The target is a tetratricopeptide repeat-containing protein from Cytophagales.

Target sequence: MNRLQHLLAFCEEDPADPFNWYGLALEYQKTDPVKAGETFDLLLRDFPRYIPTYYHAAQHWADAGDETKARSVYEKGISEATAARDAHALRELRSALMRWEEEWE

Starting nanobody sequence: EVQLVESGGGLVQPGGSLTLSCAASGFTFSDYDMAWYRQAPGKKRELVAGVKNDNITVYMDSVKGRFTISRDNAKNSVYLQMNSLRAEDTAVYYCAALDRSPSFNMYWGQGTLVTVSS

The predicted pose of the binder on its target:
């Protein structure tokens, strides 16, 4: 059983709530990576201040092998977390970027 | 630690009504989106109705106008009022809670059986 039906319904009824789009992207990652990427791109475009997006979107593109896009998303997330003074998110994003860069070797 | 306990299921005739209740514990109830799902024999579990932490509701087309979801944050409870019941509504009904944190966890109750039969 998955949450896809729930999340699609709420994205339609409340499209201004980035949480629903975020959940939808995570759910799509399980079954439809193309739609997951499209949903992450929607979040990055329409809800750039929704900090939780950045970690997962960057990981998505890193897993897909798109190094340039993954790095860009990590860096944008760090910038947005800094602007929001979200120390926890900033620390998590910096750590994730560092670990990912170390794995390239 | 998270618990969702459904009640109110039973046998009812077509056209009848039932109210399902779900009592929640082990989390900050007002921070969660709540929903009712159902699963008929041989079918996939499907969403029936949902209510967000800010009281925005959603209903599947097959139940619109017949079912009403509501929540009472003071009682840590969510309800499903089911009117004009049909044989097709026969299923096990499950309460679900969706964590609005970035971890995005979903929790399920054990279910309550609703049987609509002549």

All structures here are computed models, and every effect on binding is an estimate drawn from them, untested by experiment.

Suppose someone puts isoleucine in place of Arg100, in the binder's CDR3 loop. Would that be an upgrade for binding? No, it is predicted to be a large downgrade from the starting design, which remains the running best. Arg100 forms a salt bridge with the target's Asp17 and rests against its Phe19, whereas the variant has no reliable placement on the target. Isoleucine is hydrophobic but short and uncharged, so the loss of arginine's reach and charge is the likely cause.

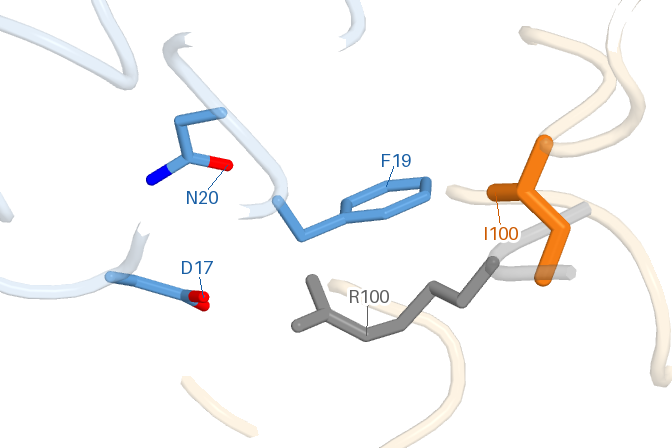
Isoleucine in place of Arg100, with the old side chain in gray, the new one in orange, and the target's Asp17, Phe19 and Asn20 in blue. In every panel, a dashed line is a polar contact in that particular model; only those that persist from model to model count as bonds in the text.

What's the verdict on two changes together, arginine in place of Asp54 in CDR2 and tyrosine in place of Phe104 in CDR3? Unfavourable, with weaker predicted binding, so neither is kept. The binder's Asp54 sits near a like charge, the target's Asp14. Its Phe104 makes a backbone hydrogen bond to the target's Arg3 and nestles among Arg3, Leu7, Phe19, Gly23 and Leu26. Tyrosine's hydroxyl may suit that largely hydrophobic patch poorly, but the variant's docking is uncertain, and neither change can be blamed alone.

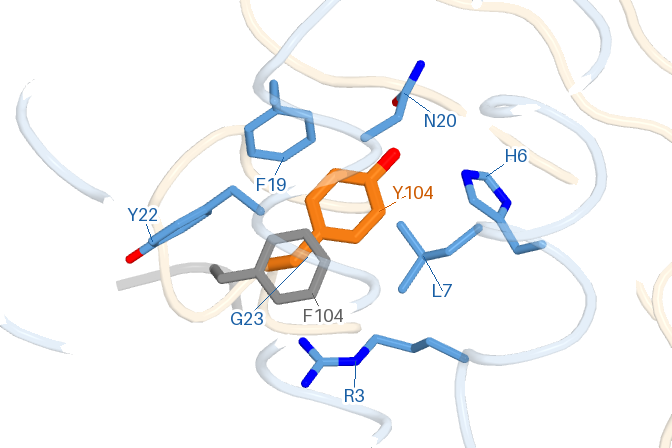
Tyrosine in place of Phe104, overlaid on the earlier pose, with the target's Arg3, His6, Leu7, Phe19, Asn20, Tyr22 and Gly23.

With phenylalanine in place of Arg100, does the binder become less sticky toward the target? Yes, it is predicted to be far less sticky, and arginine stays. The model finds no dependable arrangement for this complex. An aromatic ring could in principle lie against the target's Phe19, but it cannot replace the salt bridge to Asp17, which again suggests that the charge matters.

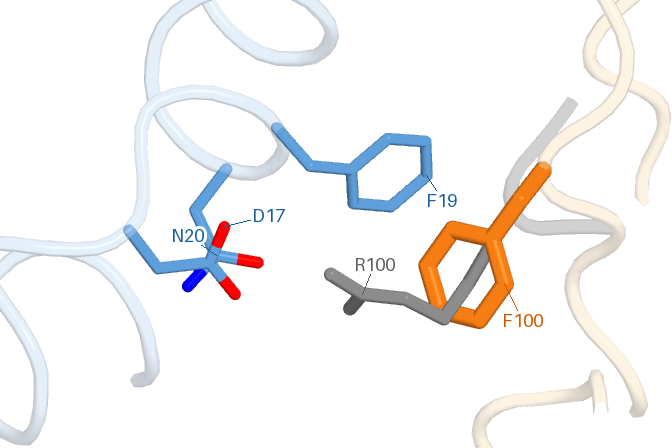
Phenylalanine in place of Arg100, overlaid on the earlier pose, with the target's Asp17, Phe19 and Asn20.

Say you are deciding whether to order the variant with methionine in place of Phe104. Does it bind better or worse than the running best? Better; predicted binding improves, and this becomes the running best. Methionine keeps the backbone hydrogen bond to the target's Arg3 and the contacts with Arg3, Phe19 and Gly23, while trading Leu7 and Leu26 for Tyr22. The binder's framework Arg45 also gains a backbone hydrogen bond to the target's Gln5. A flexible hydrophobic chain may settle against these helices more comfortably than a rigid ring.

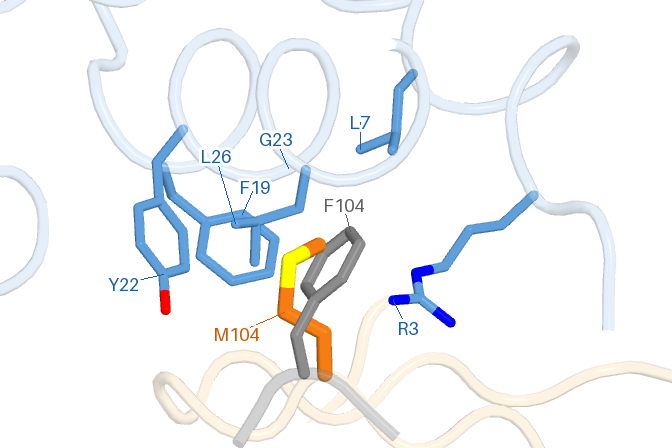
Methionine in place of Phe104, with the target's Arg3, Leu7, Phe19, Tyr22, Gly23 and Leu26.

Suppose we put leucine in place of Met106, further along CDR3. Would that be an upgrade? No, the prediction is more of a wash, and the change is dropped. Methionine lies against the target's Arg3; leucine does too, and also reaches Asn2. These similarly sized hydrophobic side chains seem to do much the same job.

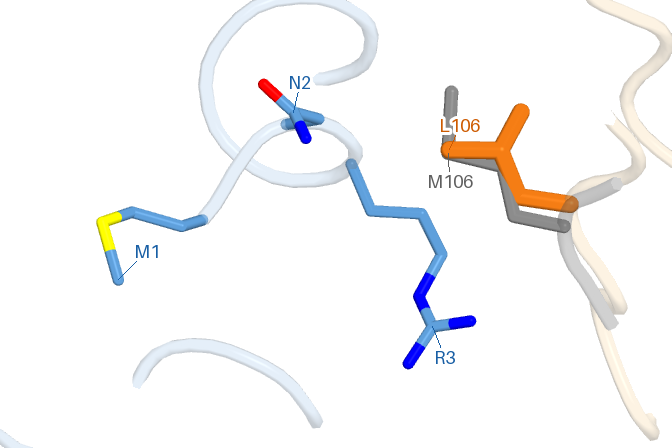
Leucine in place of Met106, with the target's Met1, Asn2 and Arg3.

What's the verdict on aspartate in place of Ser101 in CDR3? Neutral. Predicted binding is about unchanged, so serine stays. Both residues only graze the target's Phe19, and the added negative charge apparently finds little to attract or repel.

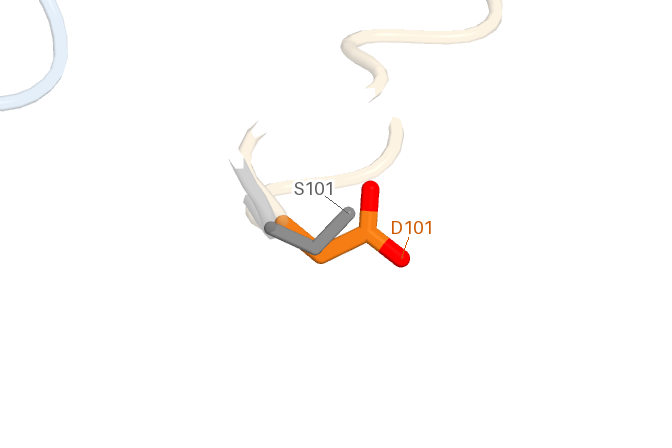
Aspartate in place of Ser101, with no target residue close enough to be drawn.

With serine in place of Met104, does the binder lose stickiness? Yes, it is predicted to lose a great deal, and methionine is retained. Methionine touches the target's Arg3, Phe19, Tyr22 and Gly23, but serine merely brushes Arg3. The backbone hydrogen bond to Arg3 disappears, as does the one from the binder's Arg45 to the target's Gln5. A small polar side chain probably leaves the hydrophobic patch unfilled.

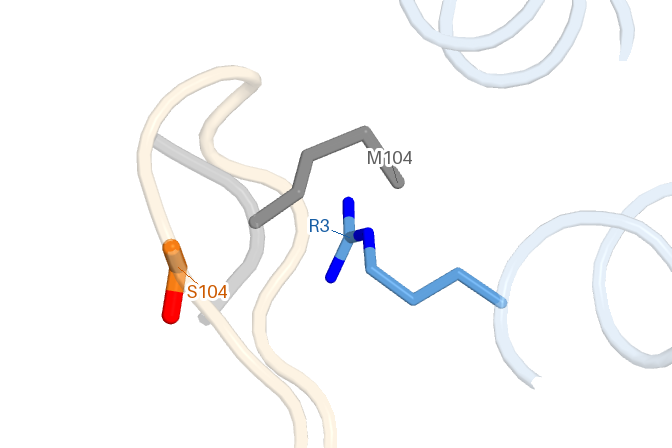
Serine in place of Met104, with the old binder overlaid on the new pose and the target's Arg3 drawn.

Imagine ordering a variant with tyrosine in place of Val58 in CDR2 and lysine in place of Met106 in CDR3. Would it bind better or worse than the running best? Far worse; predicted binding drops sharply, and both changes are discarded. Val58 sits against the target's Ala9, Phe10 and Glu13, and Met106 against its Arg3, but the variant cannot be placed with any confidence. Tyrosine may crowd the helix, and lysine may repel Arg3, though this pairing cannot separate the two effects.

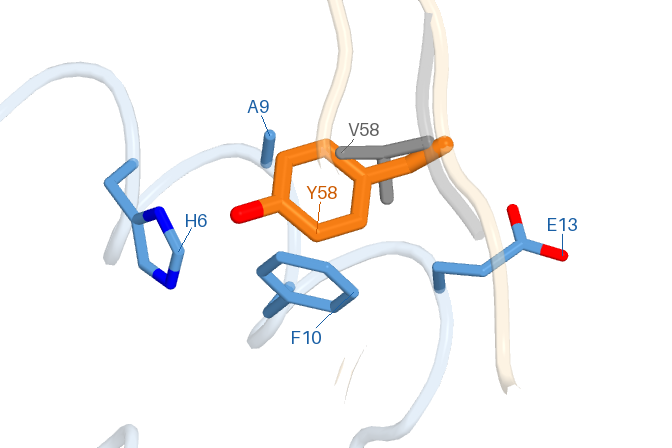
Tyrosine in place of Val58, overlaid on the earlier pose, with the target's His6, Ala9, Phe10 and Glu13.

Suppose CDR2 carries isoleucine in place of Gly50. Is that an upgrade? No, it is a steep downgrade in predicted binding, so glycine stays. Glycine makes only glancing contact with the target's Phe10, and with isoleucine no trustworthy binding arrangement emerges. There may be no room here for a bulky, branched side chain, so even a residue with little contact can matter.

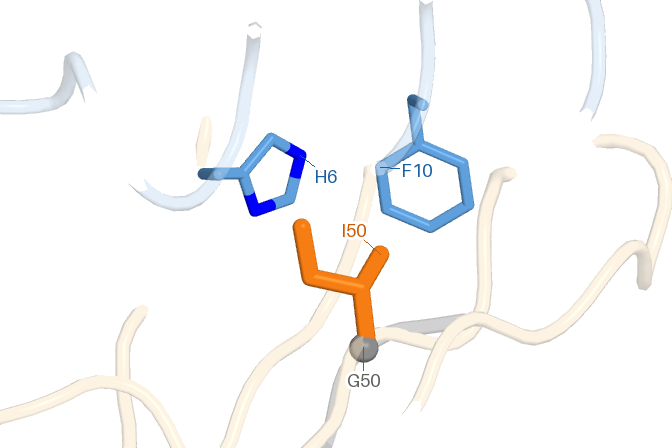
Isoleucine in place of Gly50, overlaid on the earlier pose, with the target's His6 and Phe10.

What's the verdict on glutamate in place of Asp99 in CDR3? Favourable: predicted binding improves, and Glu99 joins Met104 in the running best. The change keeps the negative charge and lengthens the side chain by one carbon. Both residues only skim the target's Phe19, so the contacts do not explain the gain.

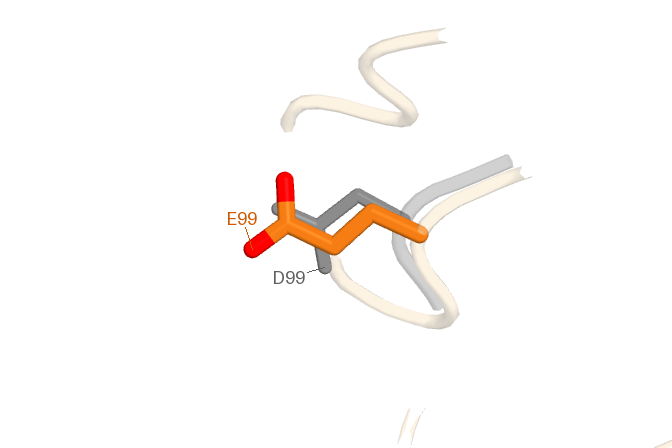
Glutamate in place of Asp99, with no target residue near enough to be drawn.

Does isoleucine in place of Ser101 make the binder less sticky? Yes, less sticky in the model, and serine is kept. Either residue scarcely meets the target's Phe19, but contacts shift nearby. The binder's Leu98 leaves Phe19, and its Pro102 loses both a backbone hydrogen bond to the target's Tyr22 and contact with Pro52. The binder's Asp33 gains a hydrogen bond and contact with the target's His6, apparently without compensating. Since aspartate is tolerated here, isoleucine's branched hydrophobic bulk may be reshaping the loop.

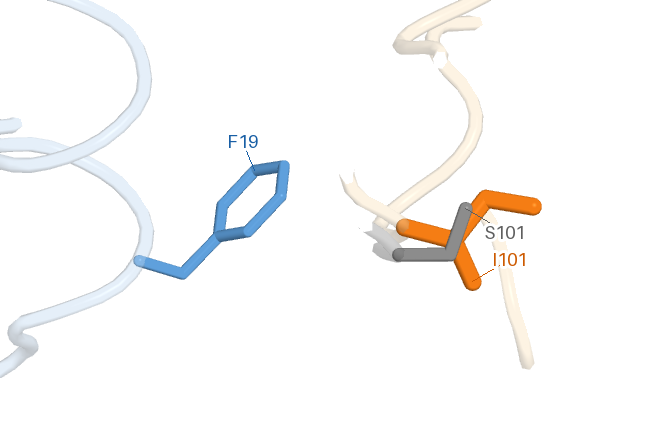
Isoleucine in place of Ser101, with the target's Phe19.

You are weighing an order for the variant with lysine in place of Val58. Does it bind better or worse than the running best? Much worse; predicted binding falls steeply, and the change is rejected. Lysine keeps valine's contacts with the target's Ala9, Phe10 and Glu13 and adds salt bridges to Glu12 and Glu13. The binder's Asp33 also gains contact and a hydrogen bond with the target's His6. These gains do not explain the result; perhaps accommodating a long, charged chain costs more than the bridges repay.

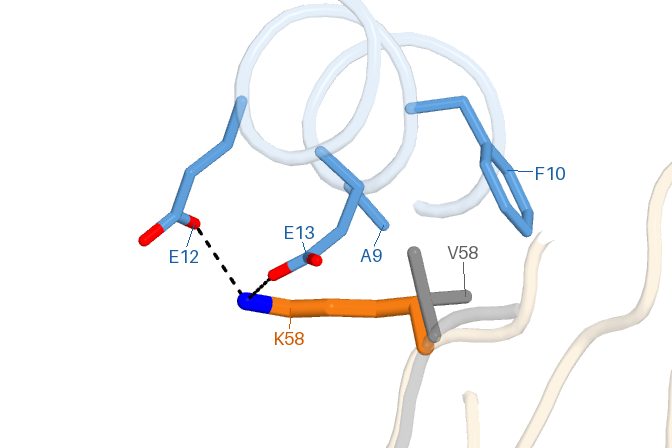
Lysine in place of Val58, with the target's Ala9, Phe10, Glu12 and Glu13.

Suppose phenylalanine goes in place of Arg100 again, now in a binder carrying Glu99 and Met104. Would it be an upgrade in this setting? No, it is again a large predicted downgrade, and the running best stands. Arginine's salt bridge to the target's Asp17 and contact with Phe19 give way to a complex with no convincing geometry. The earlier gains do not appear to make arginine dispensable.

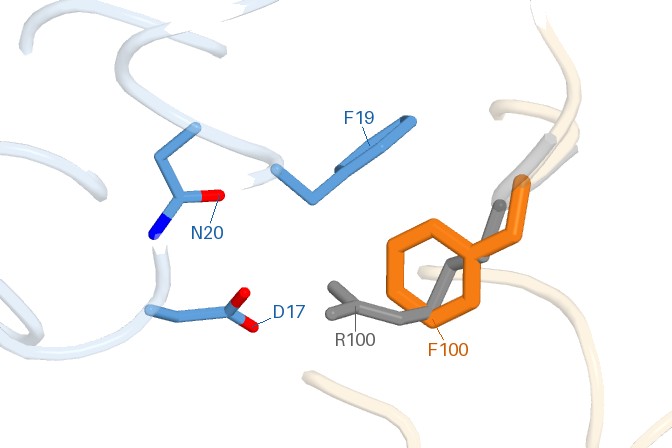
Phenylalanine in place of Arg100, with the target's Asp17, Phe19 and Asn20.

What's the verdict on alanine in place of Val58 together with tryptophan in place of Met106? Favourable: modelled binding improves, and both changes enter the running best. Alanine keeps contact with the target's Phe10 while giving up Ala9 and Glu13. Tryptophan holds on to the target's Arg3 and adds His6, as the binder's Leu98 loses contact with both. The broad ring may cover that helix well, and alanine may ease crowding, but neither change is tested alone, so the credit belongs to the pair.

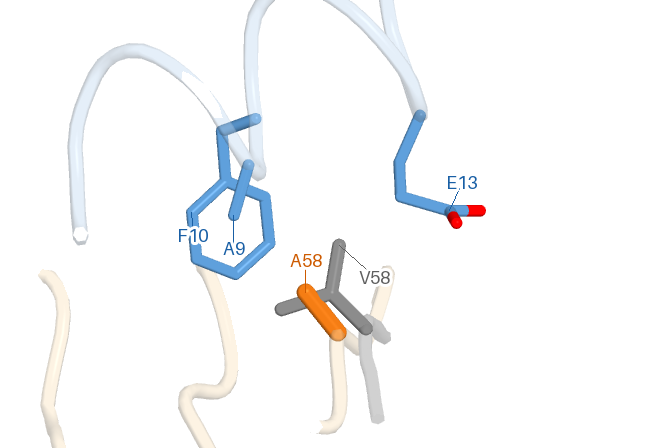
Alanine in place of Val58, with the target's Ala9, Phe10 and Glu13.

With isoleucine in place of Ser30 in CDR1, does the binder become less sticky? No, it is predicted to be about equally sticky, and the change is not carried forward. Neither residue has lasting contact with the target, so the extra hydrophobic surface presumably goes unused. The binder's Arg45 loses touch with the target's Asn2, at no evident cost.

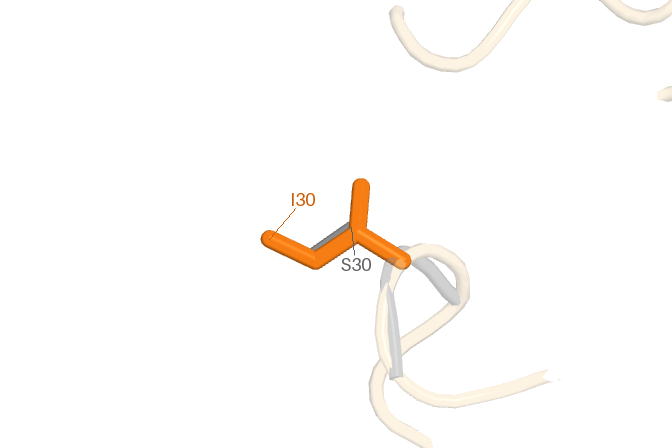
Isoleucine in place of Ser30, with no target residue close enough to appear.

If you order the variant with histidine in place of Ile56 in CDR2, should you expect better or worse binding than the running best? Neither; the prediction is about the same, and isoleucine stays. Isoleucine touches the target's Phe10 and Asp14, histidine only Asp14. Elsewhere, the binder's Tyr37 and Lys52 gain hydrogen bonds to the target's His6 and Asn20, respectively, and its Trp108 meets the target's Met1. Meanwhile, the binder's Tyr37 and Arg45 let go of the target's Asn2. Gains and losses plausibly cancel.

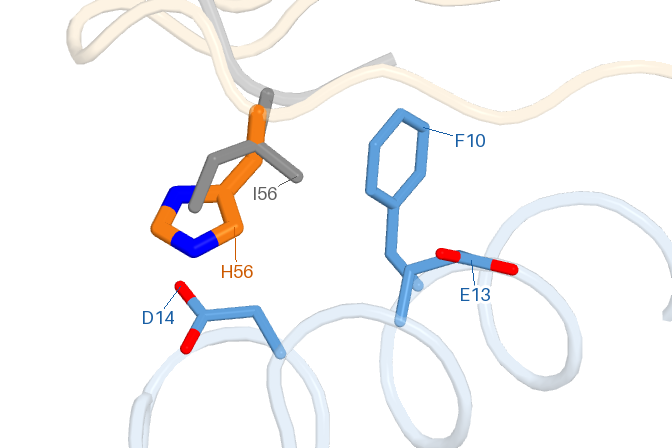
Histidine in place of Ile56, with the target's Phe10, Glu13 and Asp14.

Suppose someone puts glycine in place of Asn55 in CDR2. Would that be an upgrade? No, more of a wash for predicted binding, and asparagine remains. Neither residue engages the target consistently, which is probably why removing the side chain matters so little.

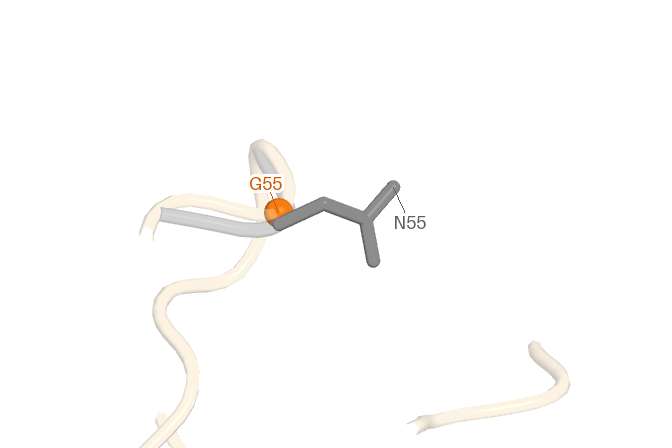
Glycine in place of Asn55, with no target residue near enough to appear.

The best design overall carries Ala58, Glu99, Met104 and Trp106. It is predicted to bind far better than the starting nanobody, and its interface is modelled with confidence.

Final sequence: EVQLVESGGGLVQPGGSLTLSCAASGFTFSDYDMAWYRQAPGKKRELVAGVKNDNITAYMDSVKGRFTISRDNAKNSVYLQMNSLRAEDTAVYYCAALERSPSMNWYWGQGTLVTVSS

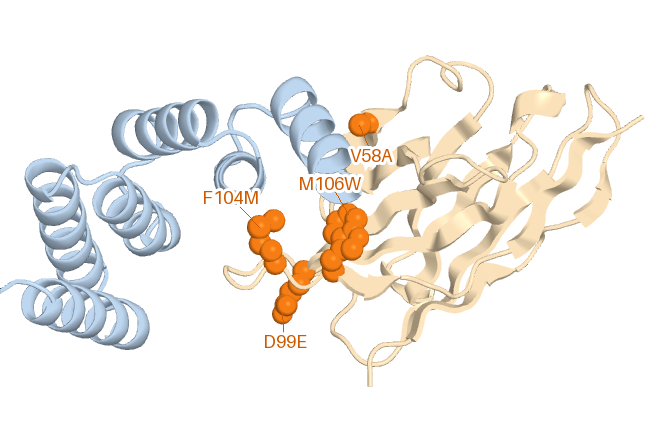
The whole final complex, with the target in pale blue, the binder in pale orange, and side chains that differ from the start as orange spheres.

So what does this target want from a binder? With residues numbered sequentially along each chain, the predictions favour positive charges facing its acidic loop: the binder's Lys52 pairs with Asp14 and Asp17, and its Arg100 with Asp17. Against the helices they favour hydrophobic side chains of suitable shape. Flexible Met104 meets the target's Leu7, Phe19, Tyr22 and Gly23, while small Ala58 and broad Trp106, supported only as a pair, meet its Phe10 and its Arg3 and His6, respectively. Glutamate is preferred at binder position 99, for reasons the contacts leave open.

Around this core, the binder's Ile56, Leu98 and Pro102 add contacts, and its framework Tyr37, Arg45, Leu47 and Trp108 line the target's Asn2 and Gln5. The predictions argue against trading the binder's Arg100 for a hydrophobic residue, shrinking position 104 to serine, putting isoleucine at 50 or 101, or placing a long side chain at 58, even one that brings new salt bridges.